The target is a RidA family protein: MKFVQTEKAPSAIGPYSQAAVVNGMVYTSGQIALTPQGSDELLREDVGVQAVRVLENLKAVLEEAGSSMENVVKTTIFLADMDSFGTVNEVYEKAFGDHKPARSTVAVKTLPKNALVEIDAVALLNDYSY

The starting nanobody, numbered sequentially along its chain: QVQLVESGGGSVQAGGSLRLSCAASGSTSDSAALGWFRQAPGKEREGVAALLWGYELTYYANSVKGRFTVSLDNAKNTVYLQMNSLKPEDTALYYCAAREEFIGKLLDEKTYDYWGQGTQVTVSA

A model of the two together, with the target as the first chain:
């Protein structure tokens, strides 16, 4: 089992890693709209801005792990309000292009630091053979 | 490295419209952003509108929301600022600016790395 860390995404500030790699699979932590330097300034922006930062953070972690957005098999989207679904979905579509991983989307009571969106991903390593 | 060329400035009466263009050249990324900023005489430069290039996501200052629209022509690497219902208060030198990475707030000039020369917009009463 290997743990992933990159400065191109927010550092883990607690008892977790940015991702774990095991059996040819990458399991990311959930990402909120922190900057790679750890700033929370974007958490006061609307959900579209937050979703972009979240997906850029996931992309950086996946690439450091030896994976990519196009090797994602499953995403989970956590929303502070389901009314944000349309906006987040448009950003998500641009981030994945023609790739369409399995997905769950739910609304929750609160997210860390009162974020509006959090996303995690499960992916294959780029050179994984089945 | 990004190079920016603004055009479309001019004079118009209050209530009129103008369309600014910003042609961008050089490398771009999905996280690249283009912002429109303005500086009136004797005032600090302020953010007007922004576009996240790869996401086509737009943001506006409250003072222009509903009157100004940003749009993108991907084929020409050109971003437009459509300015409707212009007021004398919109008189300023308008700049386009770009940044290679999405870090920080979109209307904060300190987050932008490349700047155009500016184009003058004058709105008469």
């Amino acid at each position: 089992m290997k743990f992933v860390q990159t400065e191109k995404a927010p550092s883990a500030i607690g008892p977790y890693s940015q991702a774990a790699v095991v059996n040819g699979m990458v399991y990311t932590s959930g990402q909120i709209a922190l900057t790679p330097q750890g700033s929370d300034e974007l958490l006061r922006e609307d959900v579209g801005v937050q979703a972009v930062r979240v997906l850029e953070n996931l992309k950086a972690v996946l690439e450091e792990a030896g994976s990519s957005m196009e090797n994602v098999v499953k995403t989970t989207i956590f929303l502070a309000d389901m009314d944000s679904f349309g906006t987040v979905n448009e950003v998500y579509e641009k981030a994945f292009g023609d790739h369409k991983p399995a997905r769950s989307t739910v609304a929750v009571k609160t997210l860390p630091k009162n974020a509006l969106v959090e996303i995690d991903a499960v992916a294959l390593l780029n050179d994984y053979s089945y | 490295q990004v190079q920016l060329v603004e055009s479309g400035g001019g004079s118009v009466q209050a209530g009129g419209s103008l369309r600014l263009s910003c042609a961008a050249s050089g490398s771009t990324s999905d996280s690249a952003a283009l912002g429109w900023f303005r500086q009136a005489p004797g005032k600090e430069r302020e953010g007007v509108a922004a576009l996240l290039w790869g996401y086509e996501l737009t943001y506006y200052a409250n003072s222009v929301k509903g009157r100004f629209t940003v749009s993108l022509d991907n084929a020409k690497n050109t971003v437009y600022l459509q300015m409707n219902s212009l007021k004398p208060e919109d008189t300023a030198l308008y700049y386009c600016a770009a940044r290679e990475e999405f870090i920080g707030k979109l209307l904060d000039e300190k987050t932008y790395d490349y700047w155009g020369q500016g184009t003058q917009v004058t709105v008469s009463a």

All structures and binding outcomes here are computed predictions, not laboratory measurements.

## Mutant 1

Q: True or false: with Leu52 to Trp and Phe102 to Asp, the nanobody is predicted to bind less tightly than the starting design.

A: True, by a large margin. Originally, Leu52 in CDR2 touches target Val52, while Phe102 in CDR3 rests against target Leu42, Val49, Val52 and Arg53. The mutant has no reliable placement. Aspartate probably suits this greasy patch poorly, and tryptophan may crowd it, but their effects cannot be separated.

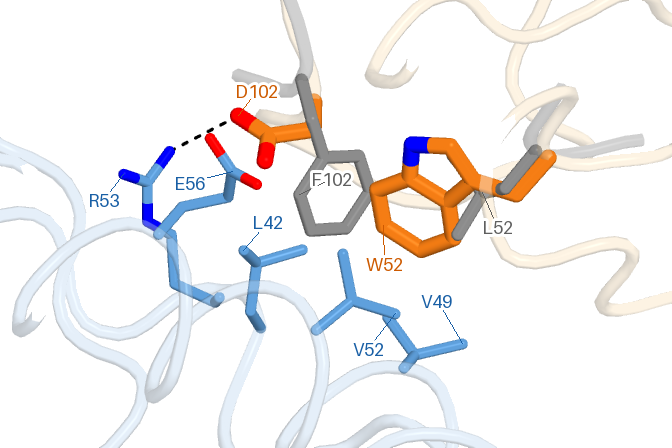
Leu52 to Trp and Phe102 to Asp near target Leu42, Val49, Val52 and Arg53, with old side chains gray, new ones orange and target residues blue. Throughout, dashed lines are the polar contacts of just the one model drawn; the text follows the consensus of the predictions, so the two can differ.

## Mutant 2

Q: Is Phe102 to Leu alone a gain, a loss or neutral for predicted binding?

A: A gain, and it is carried forward. Leucine keeps the same packing partners and the backbone hydrogen bond to target Arg53. Its branched side chain may fit better than a flat ring, though the contacts do not show why.

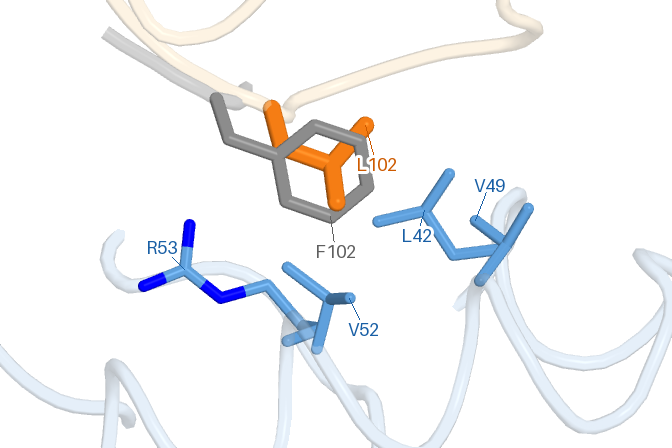
Phe102 to Leu beside target Leu42, Val49, Val52 and Arg53.

## Mutant 3

Q: Would Lys105 to Arg hurt how the binder sticks to the target?

A: No, it is predicted to help, and it is kept. In the best design so far, this CDR3 lysine simply leans on target Glu45. Arginine forms a salt bridge with Glu45 and also lies along target Glu41 and Arg44, probably helped by its broader charged tip. Binder Glu101 also gains a salt bridge to target Arg53, and binder Leu106 a backbone hydrogen bond to Glu45.

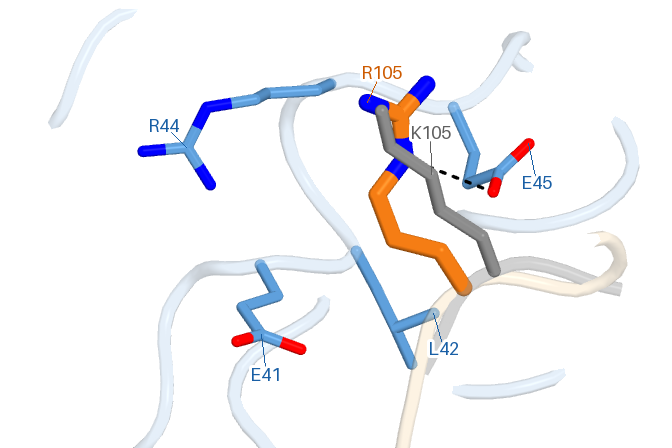
Lys105 to Arg beside target Glu41, Arg44 and Glu45.

## Mutant 4

Q: Is Ser31 to Arg with Tyr59 to Asp deleterious to predicted binding?

A: Yes, severely, and the pair is dropped. Beforehand, Ser31 in CDR1 touches target Glu56, and Tyr59 in CDR2 packs against and hydrogen-bonds to target Asp46 and Val49. Afterwards, no dependable binding arrangement emerges. Repulsion between the new aspartate and Asp46 is plausible, but Arg31 could also contribute.

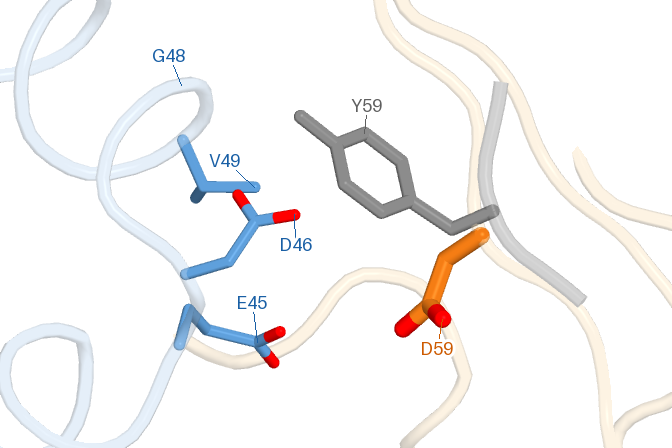
Tyr59 to Asp, overlaid on the earlier design's pose, near target Glu45, Asp46 and Val49.

## Mutant 5

Q: True or false: Gly104 to His is predicted to bind less tightly than the best design so far.

A: True, far less tightly, so glycine stays. This CDR3 glycine only grazes target Glu41 and Leu42. Histidine presses against target Leu42, Glu45 and Val49, but the binder shifts, losing the Ser31 contact with target Glu56 and the Tyr59 hydrogen bond to Val49. The loop apparently lacks room for the ring in its earlier position.

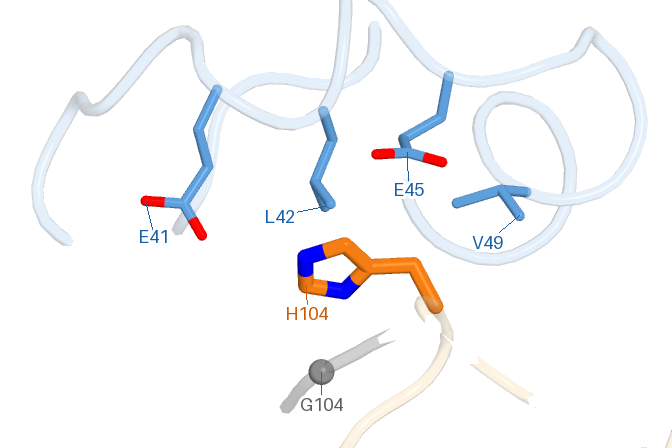
Gly104 to His, with the old binder overlaid on the new pose, near target Glu41, Leu42, Glu45 and Val49.

## Mutant 6

Q: How would you label Leu52 to Met with Tyr55 to Glu: gain, loss or neutral?

A: A large predicted loss, so neither is kept. Leu52 touches target Val52, and Tyr55 in CDR2 covers target Val52, Val91, Lys94 and Ala95 while hydrogen-bonding to target Glu56. The mutant cannot be placed with confidence. Glutamate would bring charge to a largely nonpolar surface and might repel target Glu56, although methionine's share is unknown.

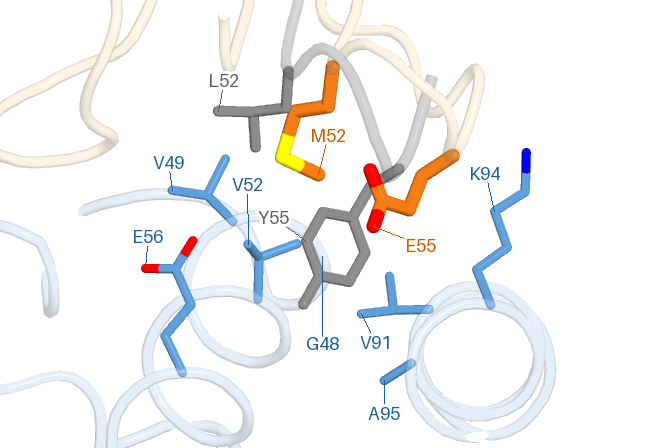
Leu52 to Met and Tyr55 to Glu near target Val52, Glu56, Val91, Lys94 and Ala95.

## Mutant 7

Q: Would Arg99 to Val together with Ile103 to Leu hurt binding?

A: No, the pair is expected to help, and both CDR3 replacements are kept. Position 99 has no lasting target contact either way. Ile103 only brushes target Thr35, Gln37 and Arg53, whereas leucine settles against Thr35. Its different branching may suit that target loop, but some contacts elsewhere disappear, and neither replacement is tested alone.

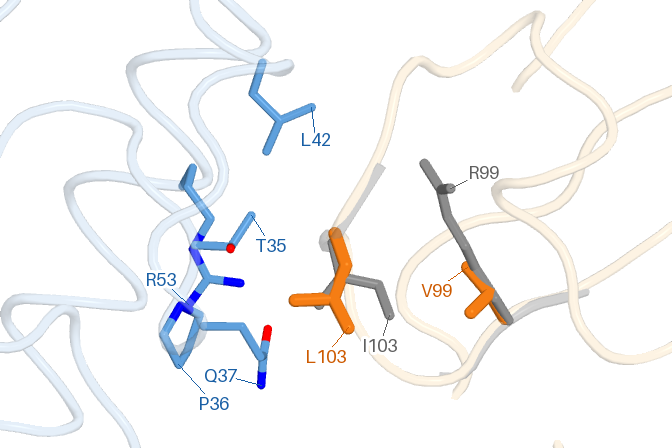
Arg99 to Val and Ile103 to Leu, with target Thr35, Pro36, Gln37 and Arg53.

## Mutant 8

Q: Is Leu103 to Trp with Gly104 to Ala deleterious?

A: Yes, predicted binding falls sharply, and both are discarded. Tryptophan trades leucine's packing against target Thr35 for glancing contacts, while alanine, like glycine, hardly reaches target Glu41 and Leu42. Binder Leu102 also loses target Val52. Added bulk at either position may disturb the loop's fit.

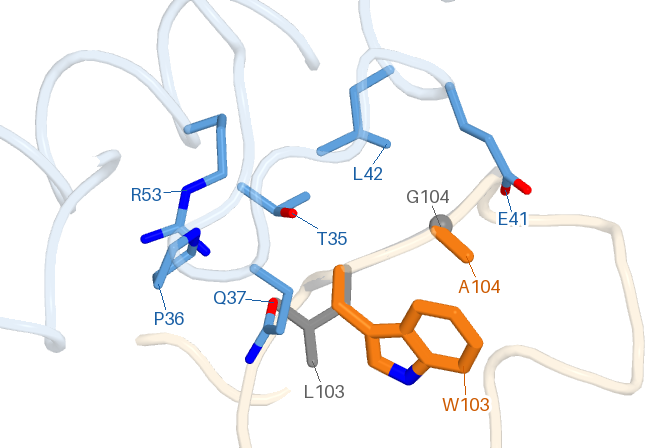
Leu103 to Trp and Gly104 to Ala near target Thr35, Gln37, Glu41 and Leu42.

## Mutant 9

Q: True or false: Leu102 to Ser with Leu103 to Met is predicted to bind less tightly than the best design so far.

A: True, much less tightly, so both leucines stay. Methionine extends the contact at 103 from target Thr35 to Pro36 and Arg53. Serine, however, gives up the packing against target Leu42 and Val52 and the backbone hydrogen bond to Arg53. Losing that hydrophobic anchor is the likelier cause, though it is not isolated.

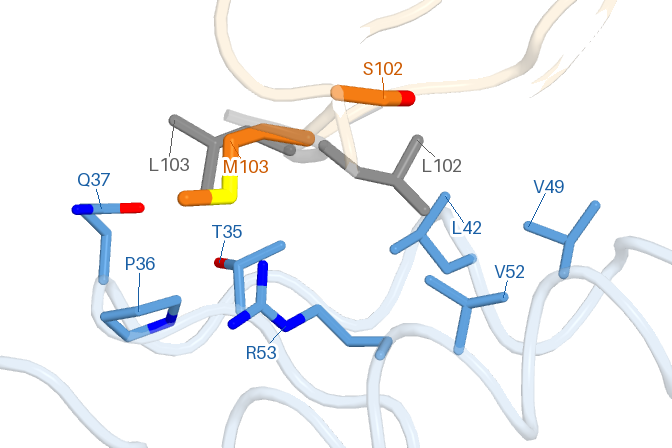
Leu102 to Ser and Leu103 to Met near target Thr35, Pro36, Leu42, Val52 and Arg53.

## Mutant 10

Q: Is Ala33 to Val with Tyr59 to Arg a gain, a loss or neutral?

A: A predicted gain, and both are carried forward. Position 33 in CDR1 makes no consistent target contact before or after. Tyr59 lies against target Asp46 and Val49, while arginine leaves Val49 and forms a salt bridge with Asp46. Binder Ser31 also gains a hydrogen bond to target Glu56. Charge pairing is a plausible explanation, but valine may help indirectly.

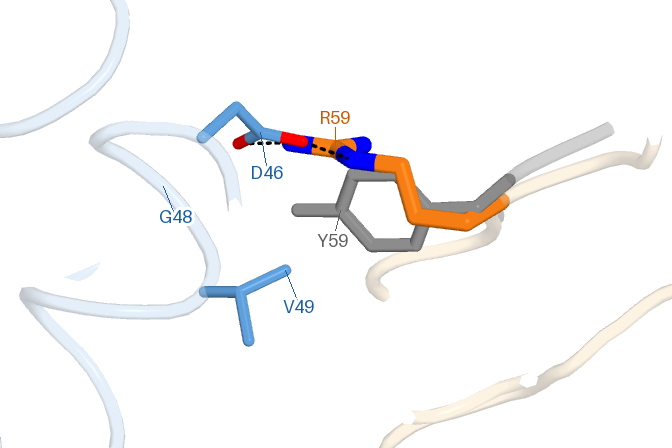
Tyr59 to Arg beside target Asp46 and Val49.

## Mutant 11

Q: Would Leu52 to Ile hurt the binder's hold on the target?

A: No, the prediction shows little effect, and leucine stays. Both side chains touch target Val52, as might be expected from their similar size and nonpolar character.

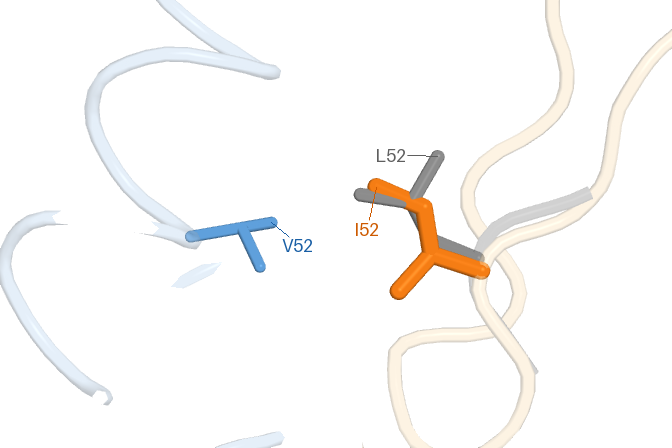
Leu52 to Ile beside target Val52.

## Mutant 12

Q: Is Tyr55 to Val deleterious?

A: Yes, predicted binding weakens, so tyrosine stays. Valine still touches target Val52, Val91 and Lys94, but loses target Ala95 and the hydrogen bond to target Glu56. The binder's own Glu56 also loses its salt bridge to Lys94. Tyrosine's reach and hydroxyl both seem useful here.

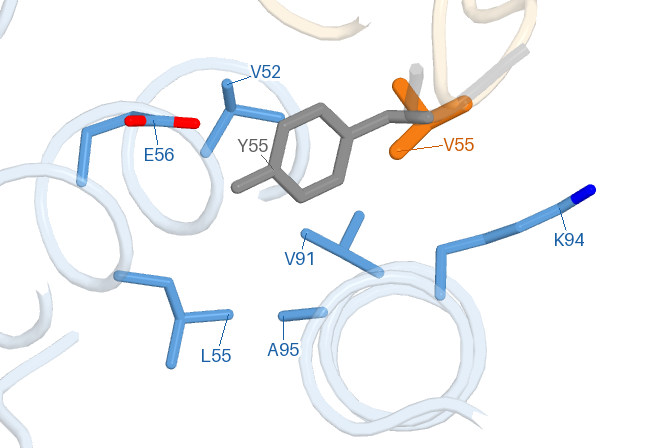
Tyr55 to Val near target Val52, Glu56, Val91, Lys94 and Ala95.

## Mutant 13

Q: True or false: Leu52 to Phe is predicted to bind less tightly than the best design so far.

A: False; it is roughly equal and is not adopted. The ring keeps target Val52 and adds Val49, but binder Leu102 and Leu106 lose packing on this same patch. The changes may cancel out.

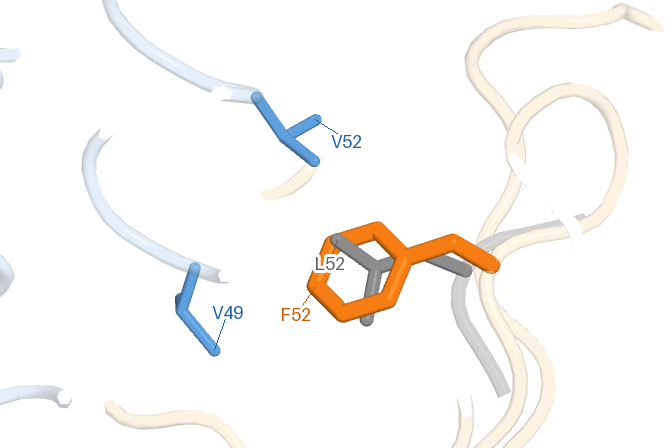
Leu52 to Phe beside target Val49 and Val52.

## Mutant 14

Q: Which label fits Leu106 to Lys: gain, loss or neutral?

A: A large predicted loss, so leucine stays. Leu106 in CDR3 rests on target Val49 and hydrogen-bonds through its backbone to target Glu45. Lysine loses that bond and only skims Val49. Despite the acidic residues nearby, this position appears to need a nonpolar side chain.

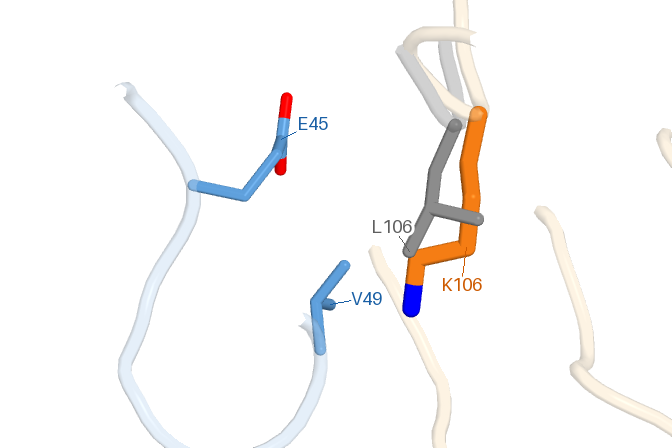
Leu106 to Lys beside target Glu45 and Val49.

## Mutant 15

Q: Would Ser31 to Ala hurt binding?

A: No, it is predicted to make little difference, and serine stays. Alanine lacks the hydroxyl that hydrogen-bonds to target Glu56, suggesting that this bond contributes little.

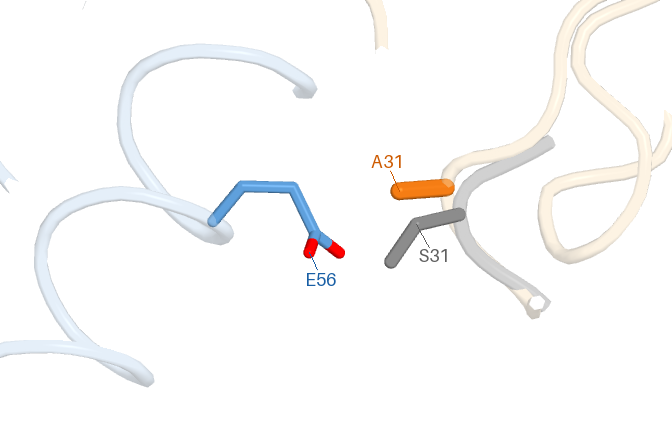
Ser31 to Ala beside target Glu56.

## The final design

The best design overall is mutant 10: QVQLVESGGGSVQAGGSLRLSCAASGSTSDSAVLGWFRQAPGKEREGVAALLWGYELTRYANSVKGRFTVSLDNAKNTVYLQMNSLKPEDTALYYCAAVEELLGRLLDEKTYDYWGQGTQVTVSA

It carries Ala33 to Val, Tyr59 to Arg, Arg99 to Val, Phe102 to Leu, Ile103 to Leu and Lys105 to Arg. It is predicted to bind far better than the starting nanobody, with a confidently modelled interface.

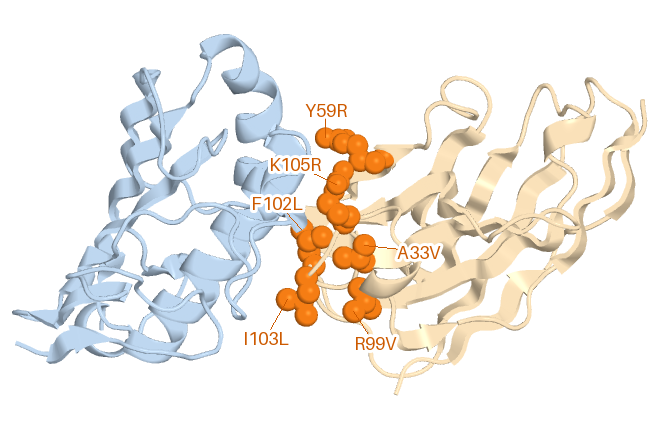
The final complex, with the target pale blue, the binder pale orange and side chains that differ from the start as orange spheres.

## What this target wants

The predictions favor nonpolar cover over the target's helical patch around Leu42, Val49, Val52 and Val91. Binder Leu102, Leu106 and Tyr55 carry much of it, supported by Leu57, with tyrosine also hydrogen-bonding to target Glu56. Position 52 accepts leucine, isoleucine or phenylalanine, and Leu103 meets the target loop at Thr35 or, in the final model, Pro36.

Around this patch, the predictions favor complementary charges: binder Arg59 with target Asp46, Arg105 with target Glu45, Glu101 with target Arg53, and binder Glu56 with target Lys94. Position 31 takes serine or alanine.

They disfavor histidine in place of Gly104, valine at 55 and lysine at 106. Aspartate or serine at 102, acidic residues at 55 or 59, tryptophan at 52 or 103, and alanine at 104 also look risky, although these appear only in paired replacements.